The starting design is an antibody Fv modelled against a Bacillaceae antitoxin of the YwqK family, possibly a single domain of it.

Target: MEKNIFDKDYVVSKGTDFVEELWFSTHGDIVLDKPEEEGGKPFTGLVYELYNNGNLNYYANYVNGFIEGELIEFYKSGKLKAIKTLIHGQSNGQERRWHENGKKVLREIINLV

Starting design: VH: QVQLQESGAEVMKPGASVKISCKATGYDFNSGPMEWMKQRPGGGLEYIGEIHPMFGSAYYNEKFKGKATFTADTSSNTAYMQLSSLTSEDSAVYYCARTHRSQQYWGQGTTLTVSS VL: DIELTQSPATLSVTPGDSVSLSCRASQSVGSSLHWYQQKSHEPPRLLIKYASTLLSGIPSRFSGSGSGTDFTLSINSVETEDFGMYFCGQTYGDTPTFGGGTKLEIK

Computed backbone of the complex, before any changes:
């Protein structure tokens, strides 16, 4: 089955811009909805960043401050670059990649641990 | 607030490699990319590329592919740019920069002199 | 790559004069054109983003206009601290590029 990849308009309309609206905790990797010293809470929701040309860089869902599920990455041109599966913000080795011309990268090593 | 501190000036021989550092102080090193710029004497700015510290992913200007390599160390909030196979054309001031929450921050610049 | 051509290369003025600096792109960049100031021995400083949006902390005597291929930075009543280099830069393309700069100097 083909994976449903959100387009930029959907992601921007439904998601939260990381650079403008989210923070990291002082000591670690937890993403918060405001600065920790201001009582920030772990963020849950769709998150994205844009390249400086306005194209989508990536999007992912956060749950309690960590990426859970698929991280979808794009080239600066807007072409699909990678789909990576993360569990509690860490890669589980499942990854699919594409060349910028759209052809799959068949030689990537996927960690199965 | 974010402040960017670059490593000091370098004088290098042709053919060598150099690694320039850019240490961020303040919060949010992992939030958004760190950009690298070159400025030769006489003024023109060139964008070299950028690295996203959180993912280690980089974009390179085609002119600098094979010349520049970016890395980032999130435990020390430091981004690095390595320049390889140096020539006199690499003599320039190099800046790190980032945009965060509609503000832009620049390092103080690292002067690289490559002389035979 | 998108080429940016700035004119004039040098602009000699007396404090109190009003000036305009031009930036022309080789193809449309929409409004994705930004203006930078650079004084001697300092990094560039972003003045105006997206053609006309003044950054916080930049004096209101600076303004920008234009879209597509033709852009203008205006300084109303130049002050002594305004002397230095001015660059335009675009982020429309995959690779940002910069103009060659305009030097604003005291007459």
């Amino acid at each position: 089955m083909e994976k449903n990849i959100f387009d930029k308009d959907y992601v921007v309309s439904k998601g939260t811009d990381f650079v403008e609206e989210l923070w990291f905790s002082t000591h670690g990797d937890i993403v918060l909805d405001k600065p920790e010293e201001e009582g920030g809470k772990p963020f849950t929701g769709l998150v994205y960043e844009l390249y400086n040309n306005g194209n989508l860089n990536y999007y992912a869902n956060y749950v309690n401050g960590f990426i859970e599920g698929e991280l979808i990455e794009f080239y600066k041109s807007g072409k699909l670059k990678a789909i990576k599966t993360l569990i509690h913000g860490q890669s589980n080795g499942q990854e699919r990649r594409w060349h910028e011309n759209g052809k799959k990268v068949l030689r990537e090593i996927i960690n199965l641990v | 607030q974010v402040q960017l501190q670059e490593s000091g000036a370098e004088v290098m021989k042709p053919g060598a490699s150099v690694k320039i550092s850019c240490k961020a102080t303040g919060y949010d090193f992992n939030s958004g990319p760190m950009e690298w710029m070159k400025q030769r004497p006489g003024g023109g700015l060139e964008y070299i590329g950028e690295i996203h510290p959180m993912f280690g992913s980089a974009y390179y200007n085609e002119k600098f592919k094979g010349k520049a390599t970016f890395t980032a160390d999130t435990s020390s909030n430091t981004a690095y740019m390595q320049l390889s196979s140096l020539t006199s054309e690499d003599s320039a001031v190099y800046y790190c920069a980032r945009t965060h929450r509609s503000q832009q921050y620049w390092g103080q610049g690292t002067t690289l002199t490559v002389s035979s | 790559d998108i080429e940016l051509t700035q004119s004039p290369a040098t602009l000699s003025v007396t404090p109190g004069d009003s000036v305009s600096l031009s930036c022309r792109a080789s193809q449309s960049v929409g409004s994705s054109l930004h203006w930078y100031q650079q004084k001697s021995h300092e990094p560039p400083r972003l003045l105006i983003k997206y053609a006309s949006t003044l950054l916080s902390g930049i004096p209101s005597r600076f303004s920008g206009s234009g879209s597509g291929t033709d852009f203008t930075l205006s300084i109303n009543s130049v002050e002594t601290e305004d002397f230095g280099m001015y660059f335009c830069g675009q982020t429309y393309g995959d690779t940002p590029t910069f103009g060659g700069g305009t030097k604003l100097e005291i007459k």

Binder residues are marked HC (heavy chain) or LC (light chain), and unmarked residues belong to the target. Numbering runs sequentially along each chain. All structures and outcomes here are computed, with no experimental confirmation.

The heavy chain makes most of the contacts. Its CDR-H1 rests against Phe18 and Phe24, CDR-H2 reaches Glu49, Tyr58, Leu71 and Lys76, and CDR-H3 meets the stretch from Val19 to Trp23. The light chain's CDR-L3 touches Asn52, Asn53 and Lys76.

## HC position 50

Does HC Glu50Gln improve affinity for the target? No, predicted affinity drops sharply. HC Glu50 forms a salt bridge with Lys76, whereas the variant cannot be placed reliably on the target. Glutamine is similar in size but neutral, so the negative charge is probably what matters.

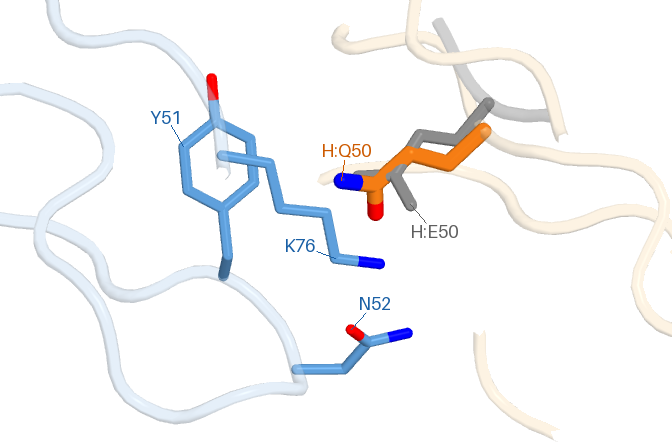
HC Glu50Gln near Tyr51, Asn52 and Lys76, with the old side chain gray, the new one orange and target residues blue. The close-ups each come from a single predicted structure, whose polar contacts are dashed; the text counts only contacts that most of the models share.

## HC position 27

Does HC Tyr27Asn undermine the starting design? No, it brings a large predicted gain and becomes the current lead. The tyrosine has no stable target contact, while the small asparagine amide hydrogen-bonds to the backbone of Phe24 and Ser25 and lies against Phe24. HC Asp28 gives up its bond to Phe24, and HC Glu50 gains one to Asn52.

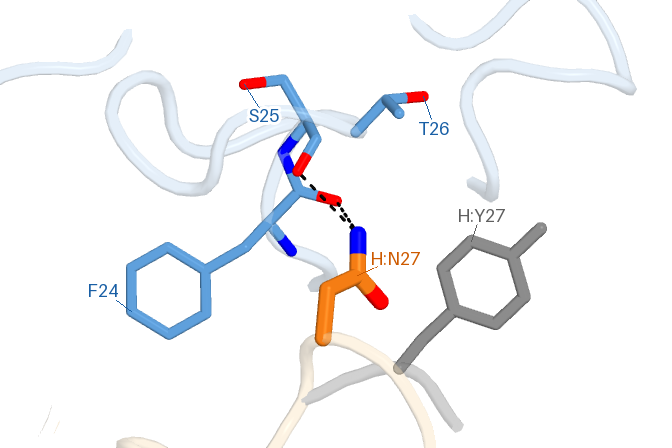
HC Tyr27Asn beside Phe24, Ser25 and Thr26.

## HC position 101

Is binding preserved, improved or reduced after HC Arg101Leu? It is predicted to be greatly reduced. The arginine hydrogen-bonds to the backbone of Val19, Glu20 and Leu22 and rests on Trp23. Leucine's side chain cannot donate hydrogen bonds, which may explain why no convincing complex emerges.

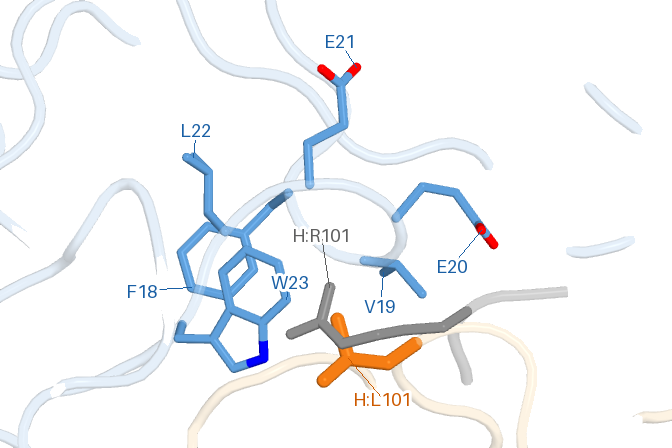
HC Arg101Leu beside the target stretch from Phe18 to Trp23.

## LC position 94

How does LC Asp94Gly change affinity? It lowers it, by prediction. Glycine keeps the backbone hydrogen bond to Lys76 but loses the aspartate's bond to Asn53, apparently with nothing to compensate.

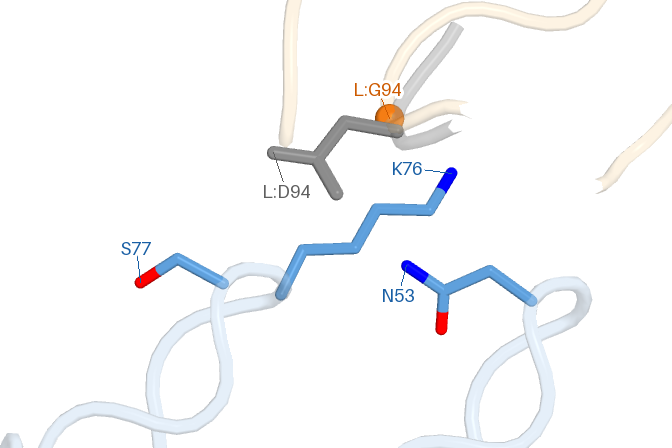
LC Asp94Gly with Asn53, Lys76 and Ser77.

## HC position 32

Does the HC Gly32Leu variant gain or lose affinity? It loses a great deal in the prediction. The glycine's backbone hydrogen-bonds to Glu49, and with leucine the binding mode becomes uncertain. So close an approach may leave no room for a bulky side chain.

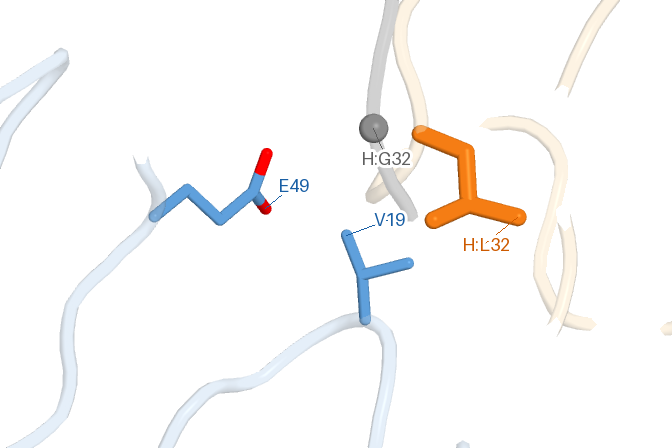
HC Gly32Leu near Val19 and Glu49, with the variant laid onto the earlier design's pose.

## HC position 31

Does HC Ser31Val improve affinity? Yes, predicted affinity rises, and the mutation is carried forward. Serine leans only on Phe18, whereas valine nestles against Phe18, Val19 and Phe24. A compact nonpolar side chain seems well matched to this hydrophobic patch.

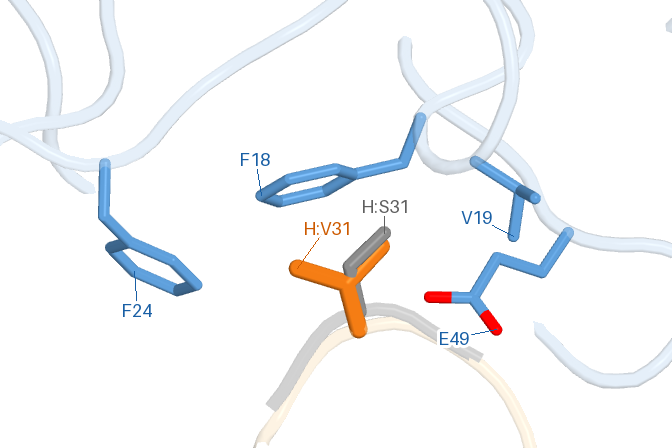
HC Ser31Val with Phe18, Val19, Phe24 and Glu49.

## HC position 54

Does HC Met54Arg undermine what the current lead does well? No, it builds on it in the prediction and is kept. By this stage the methionine only grazes Tyr58. Arginine lies against Phe24 and hydrogen-bonds to Tyr62, so its long chain and polar tip both appear useful.

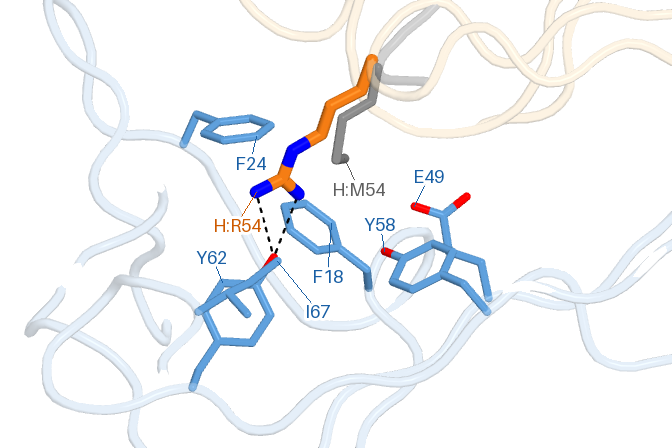
HC Met54Arg among target residues including Phe24, Tyr58 and Tyr62.

## LC position 94 again

Is binding preserved, improved or reduced with LC Asp94Val? Predicted binding is preserved, and the current lead stands. Like glycine, valine keeps the backbone bond to Lys76 and loses the bond to Asn53, but it also presses against Lys76 and Ser77. That packing may make up the difference, even though hydrogen bonds from HC Glu35 to Asn52 and HC Tyr47 to Lys76 also disappear.

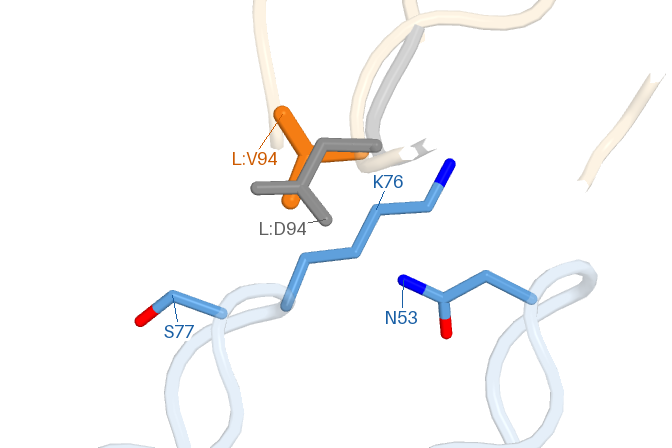
LC Asp94Val with Asn53, Lys76 and Ser77.

## HC positions 55, 57 and 101

How do HC Phe55Tyr, Ser57Asp and Arg101Asn together change affinity? They are expected to lower it steeply. In the current lead, HC Phe55 sits on Tyr58 and Leu71, HC Ser57 brushes Asn57 and Lys81, and HC Arg101 grips the target backbone. The variant finds no dependable placement. Losing the arginine is a plausible cause, given the leucine result, but the mutations cannot be separated.

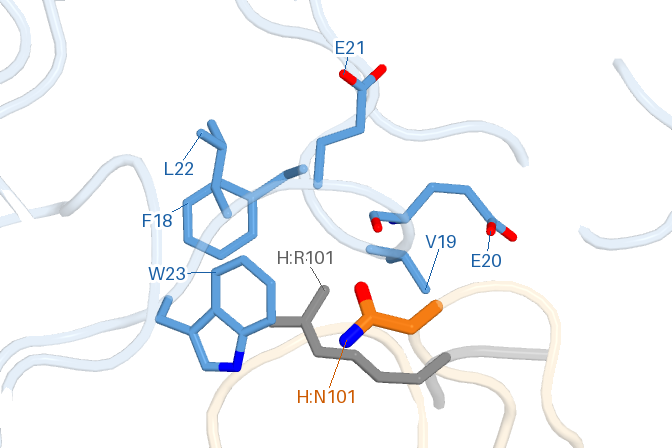
HC Arg101Asn beside the target stretch from Phe18 to Trp23.

## HC positions 33, 58 and 99

Does combining HC Pro33Phe, Ala58Thr and Thr99Asn gain or lose affinity? It gains predicted affinity, and all three mutations enter the current lead. The proline hardly reaches Glu49, while the phenylalanine ring packs against Tyr51 and Asn57. HC position 58 loses a faint contact with Lys81, and HC position 99 still only skims Val19. HC Tyr47 moves its hydrogen bond from Lys76 to Asn52, and HC Ser57 gains one to Asn57. The ring is the most visible addition, though its contribution is not isolated.

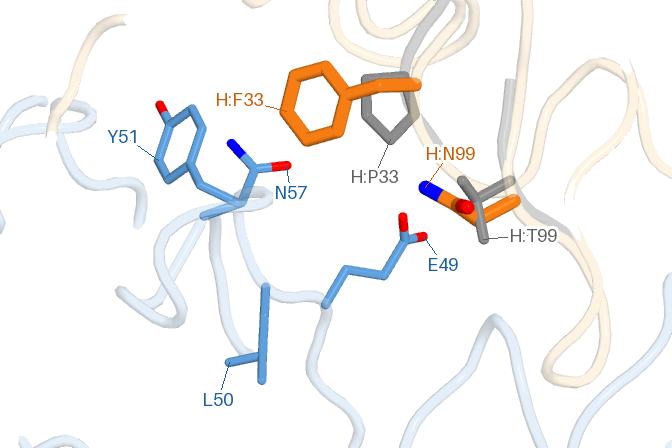
HC Pro33Phe and Thr99Asn with Glu49, Leu50, Tyr51 and Asn57.

## HC positions 54, 55 and 99

Do HC Arg54Gly, Phe55Leu and Asn99Tyr improve affinity? No, modelled affinity holds steady, and they are not adopted. Glycine gives up the contacts with Phe24 and Tyr62, leucine takes over the packing on Tyr58 and Leu71, and tyrosine just brushes Val19 and Glu20. HC Ser57 gains a hydrogen bond to Glu73. Gains and losses may cancel, but the contacts do not settle it.

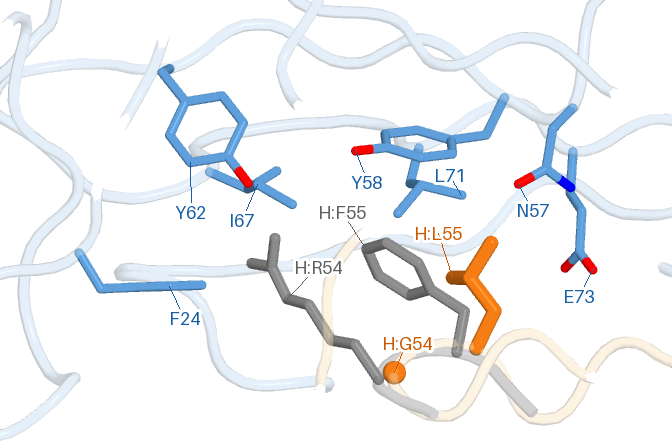
HC Phe55Leu and Arg54Gly among target residues including Phe24, Tyr58, Tyr62 and Leu71.

## LC position 91

Does LC Thr91Leu undermine the current lead? No, it keeps pace in the prediction without replacing it. Both side chains lie against Asn52, but only threonine hydrogen-bonds to its backbone, so that bond seems dispensable while packing remains.

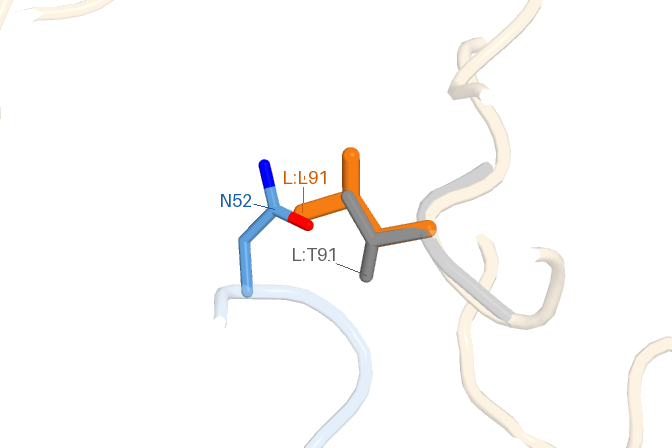
LC Thr91Leu beside Asn52.

## HC positions 30, 31 and 33

Is binding preserved, improved or reduced following HC Asn30Thr, Val31Tyr and Phe33His? Computed binding is much reduced. Each new residue keeps its predecessor's partners: Phe24 for threonine, the Phe18, Val19 and Phe24 patch for tyrosine, and Tyr51 and Asn57 for histidine. HC Tyr47 switches back from Asn52 to Lys76, and HC Ser57 loses its bond to Asn57. These shifts do not clearly explain so large a drop, though tyrosine may be too bulky or histidine too polar.

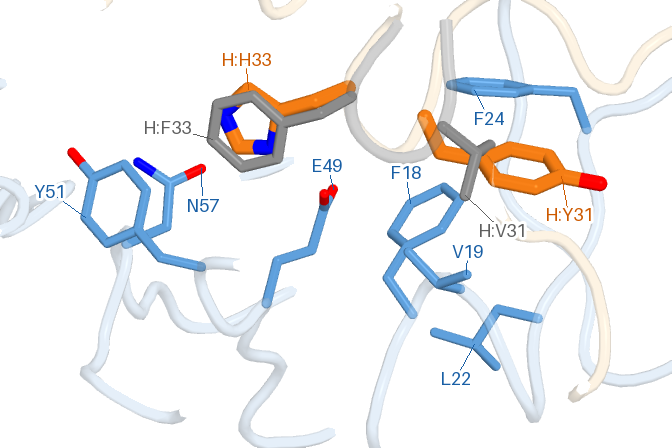
HC Val31Tyr and Phe33His with target residues including Phe18, Val19, Phe24, Tyr51 and Asn57.

## LC position 50

How does LC Tyr50Leu change affinity? The prediction leaves it about unchanged, and the tyrosine stays. This CDR-L2 residue only grazes Asn52 and leucine makes no lasting contact, so there is probably little to lose.

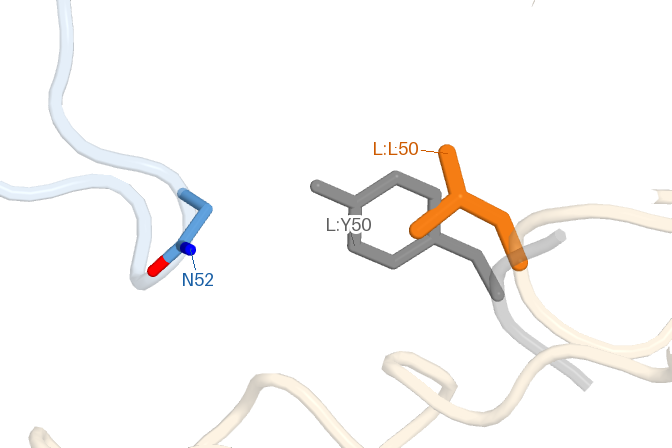
LC Tyr50Leu near Asn52.

## LC position 92

Does the LC Tyr92Phe variant gain or lose affinity? Neither: predicted affinity is conserved, and the current lead remains. Both rings make only glancing contact with Asn53, suggesting that the hydroxyl contributes little.

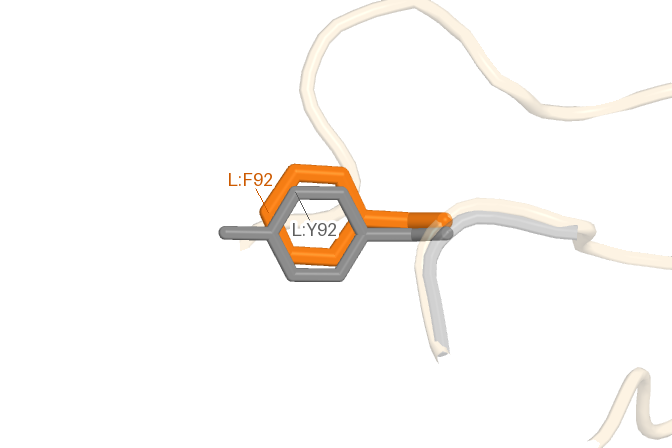
LC Tyr92Phe, with no target residue close enough to be drawn.

## HC positions 33, 57 and 101

Do HC Phe33Trp, Ser57Tyr and Arg101Ile improve affinity? No, predicted affinity falls sharply. Tryptophan keeps the packing on Tyr51 and Asn57. Tyrosine trades serine's bond to Asn57 for one to Glu73 and lies against both. Isoleucine touches Glu20 and Trp23 but hydrogen-bonds only through its backbone, to Val19. HC Gly32 also loses its bond to Glu49, and HC Glu35 and Tyr47 lose theirs to Asn52. Removing the arginine is again a likely contributor, though the larger rings could share the blame.

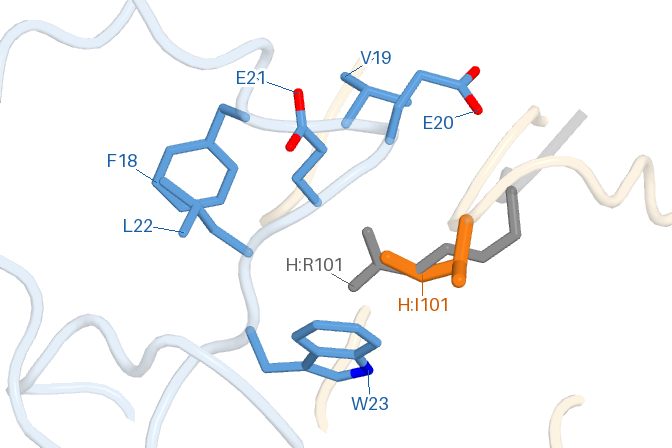
HC Arg101Ile beside the target stretch from Phe18 to Trp23.

## What this target wants

The best design carries HC Tyr27Asn, Ser31Val, Pro33Phe, Met54Arg, Ala58Thr and Thr99Asn. It is predicted to bind far better than the starting design, with a confidently modelled interface.

Final design: VH: QVQLQESGAEVMKPGASVKISCKATGNDFNVGFMEWMKQRPGGGLEYIGEIHPRFGSTYYNEKFKGKATFTADTSSNTAYMQLSSLTSEDSAVYYCARNHRSQQYWGQGTTLTVSS VL: DIELTQSPATLSVTPGDSVSLSCRASQSVGSSLHWYQQKSHEPPRLLIKYASTLLSGIPSRFSGSGSGTDFTLSINSVETEDFGMYFCGQTYGDTPTFGGGTKLEIK

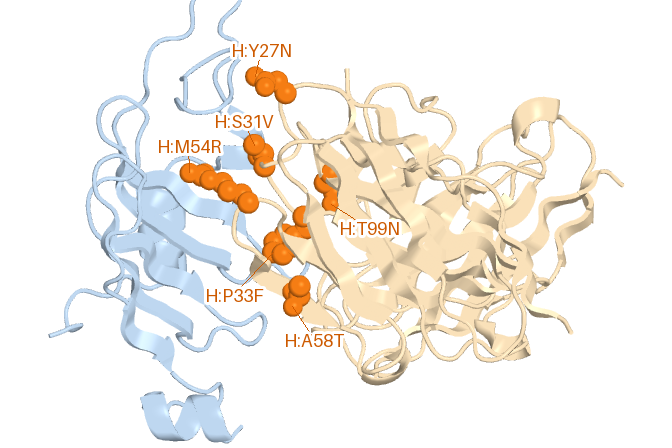
The whole final complex, with the target pale blue, the binder pale orange and side chains that differ from the start as orange spheres.

The predictions favor three anchors: an acid at HC 50 facing Lys76, an arginine at HC 101 bonding to the backbone of Val19, Glu20 and Leu22, and a glycine at HC 32 close to Glu49.

Around these, they favor valine at HC 31 on the hydrophobic patch and arginine at HC 54 reaching Phe24 and Tyr62, although a combined variant does without the latter. Asparagine at HC 27 gives a large predicted gain, even though its contacts are not evident in the final complex. Evidence from combined mutations supports phenylalanine at HC 33 against Tyr51 and a nonpolar residue at HC 55 on Tyr58 and Leu71. Polar HC Glu35, Tyr47 and Glu50 surround Asn52 with hydrogen bonds.

The light chain looks more tolerant, accepting the mutations tried at LC 50, 91 and 92, while LC 94 prefers a side chain that either bonds or packs. The predictions argue against stripping that side chain away, neutralizing HC Glu50, replacing HC Arg101 or adding bulk at HC Gly32.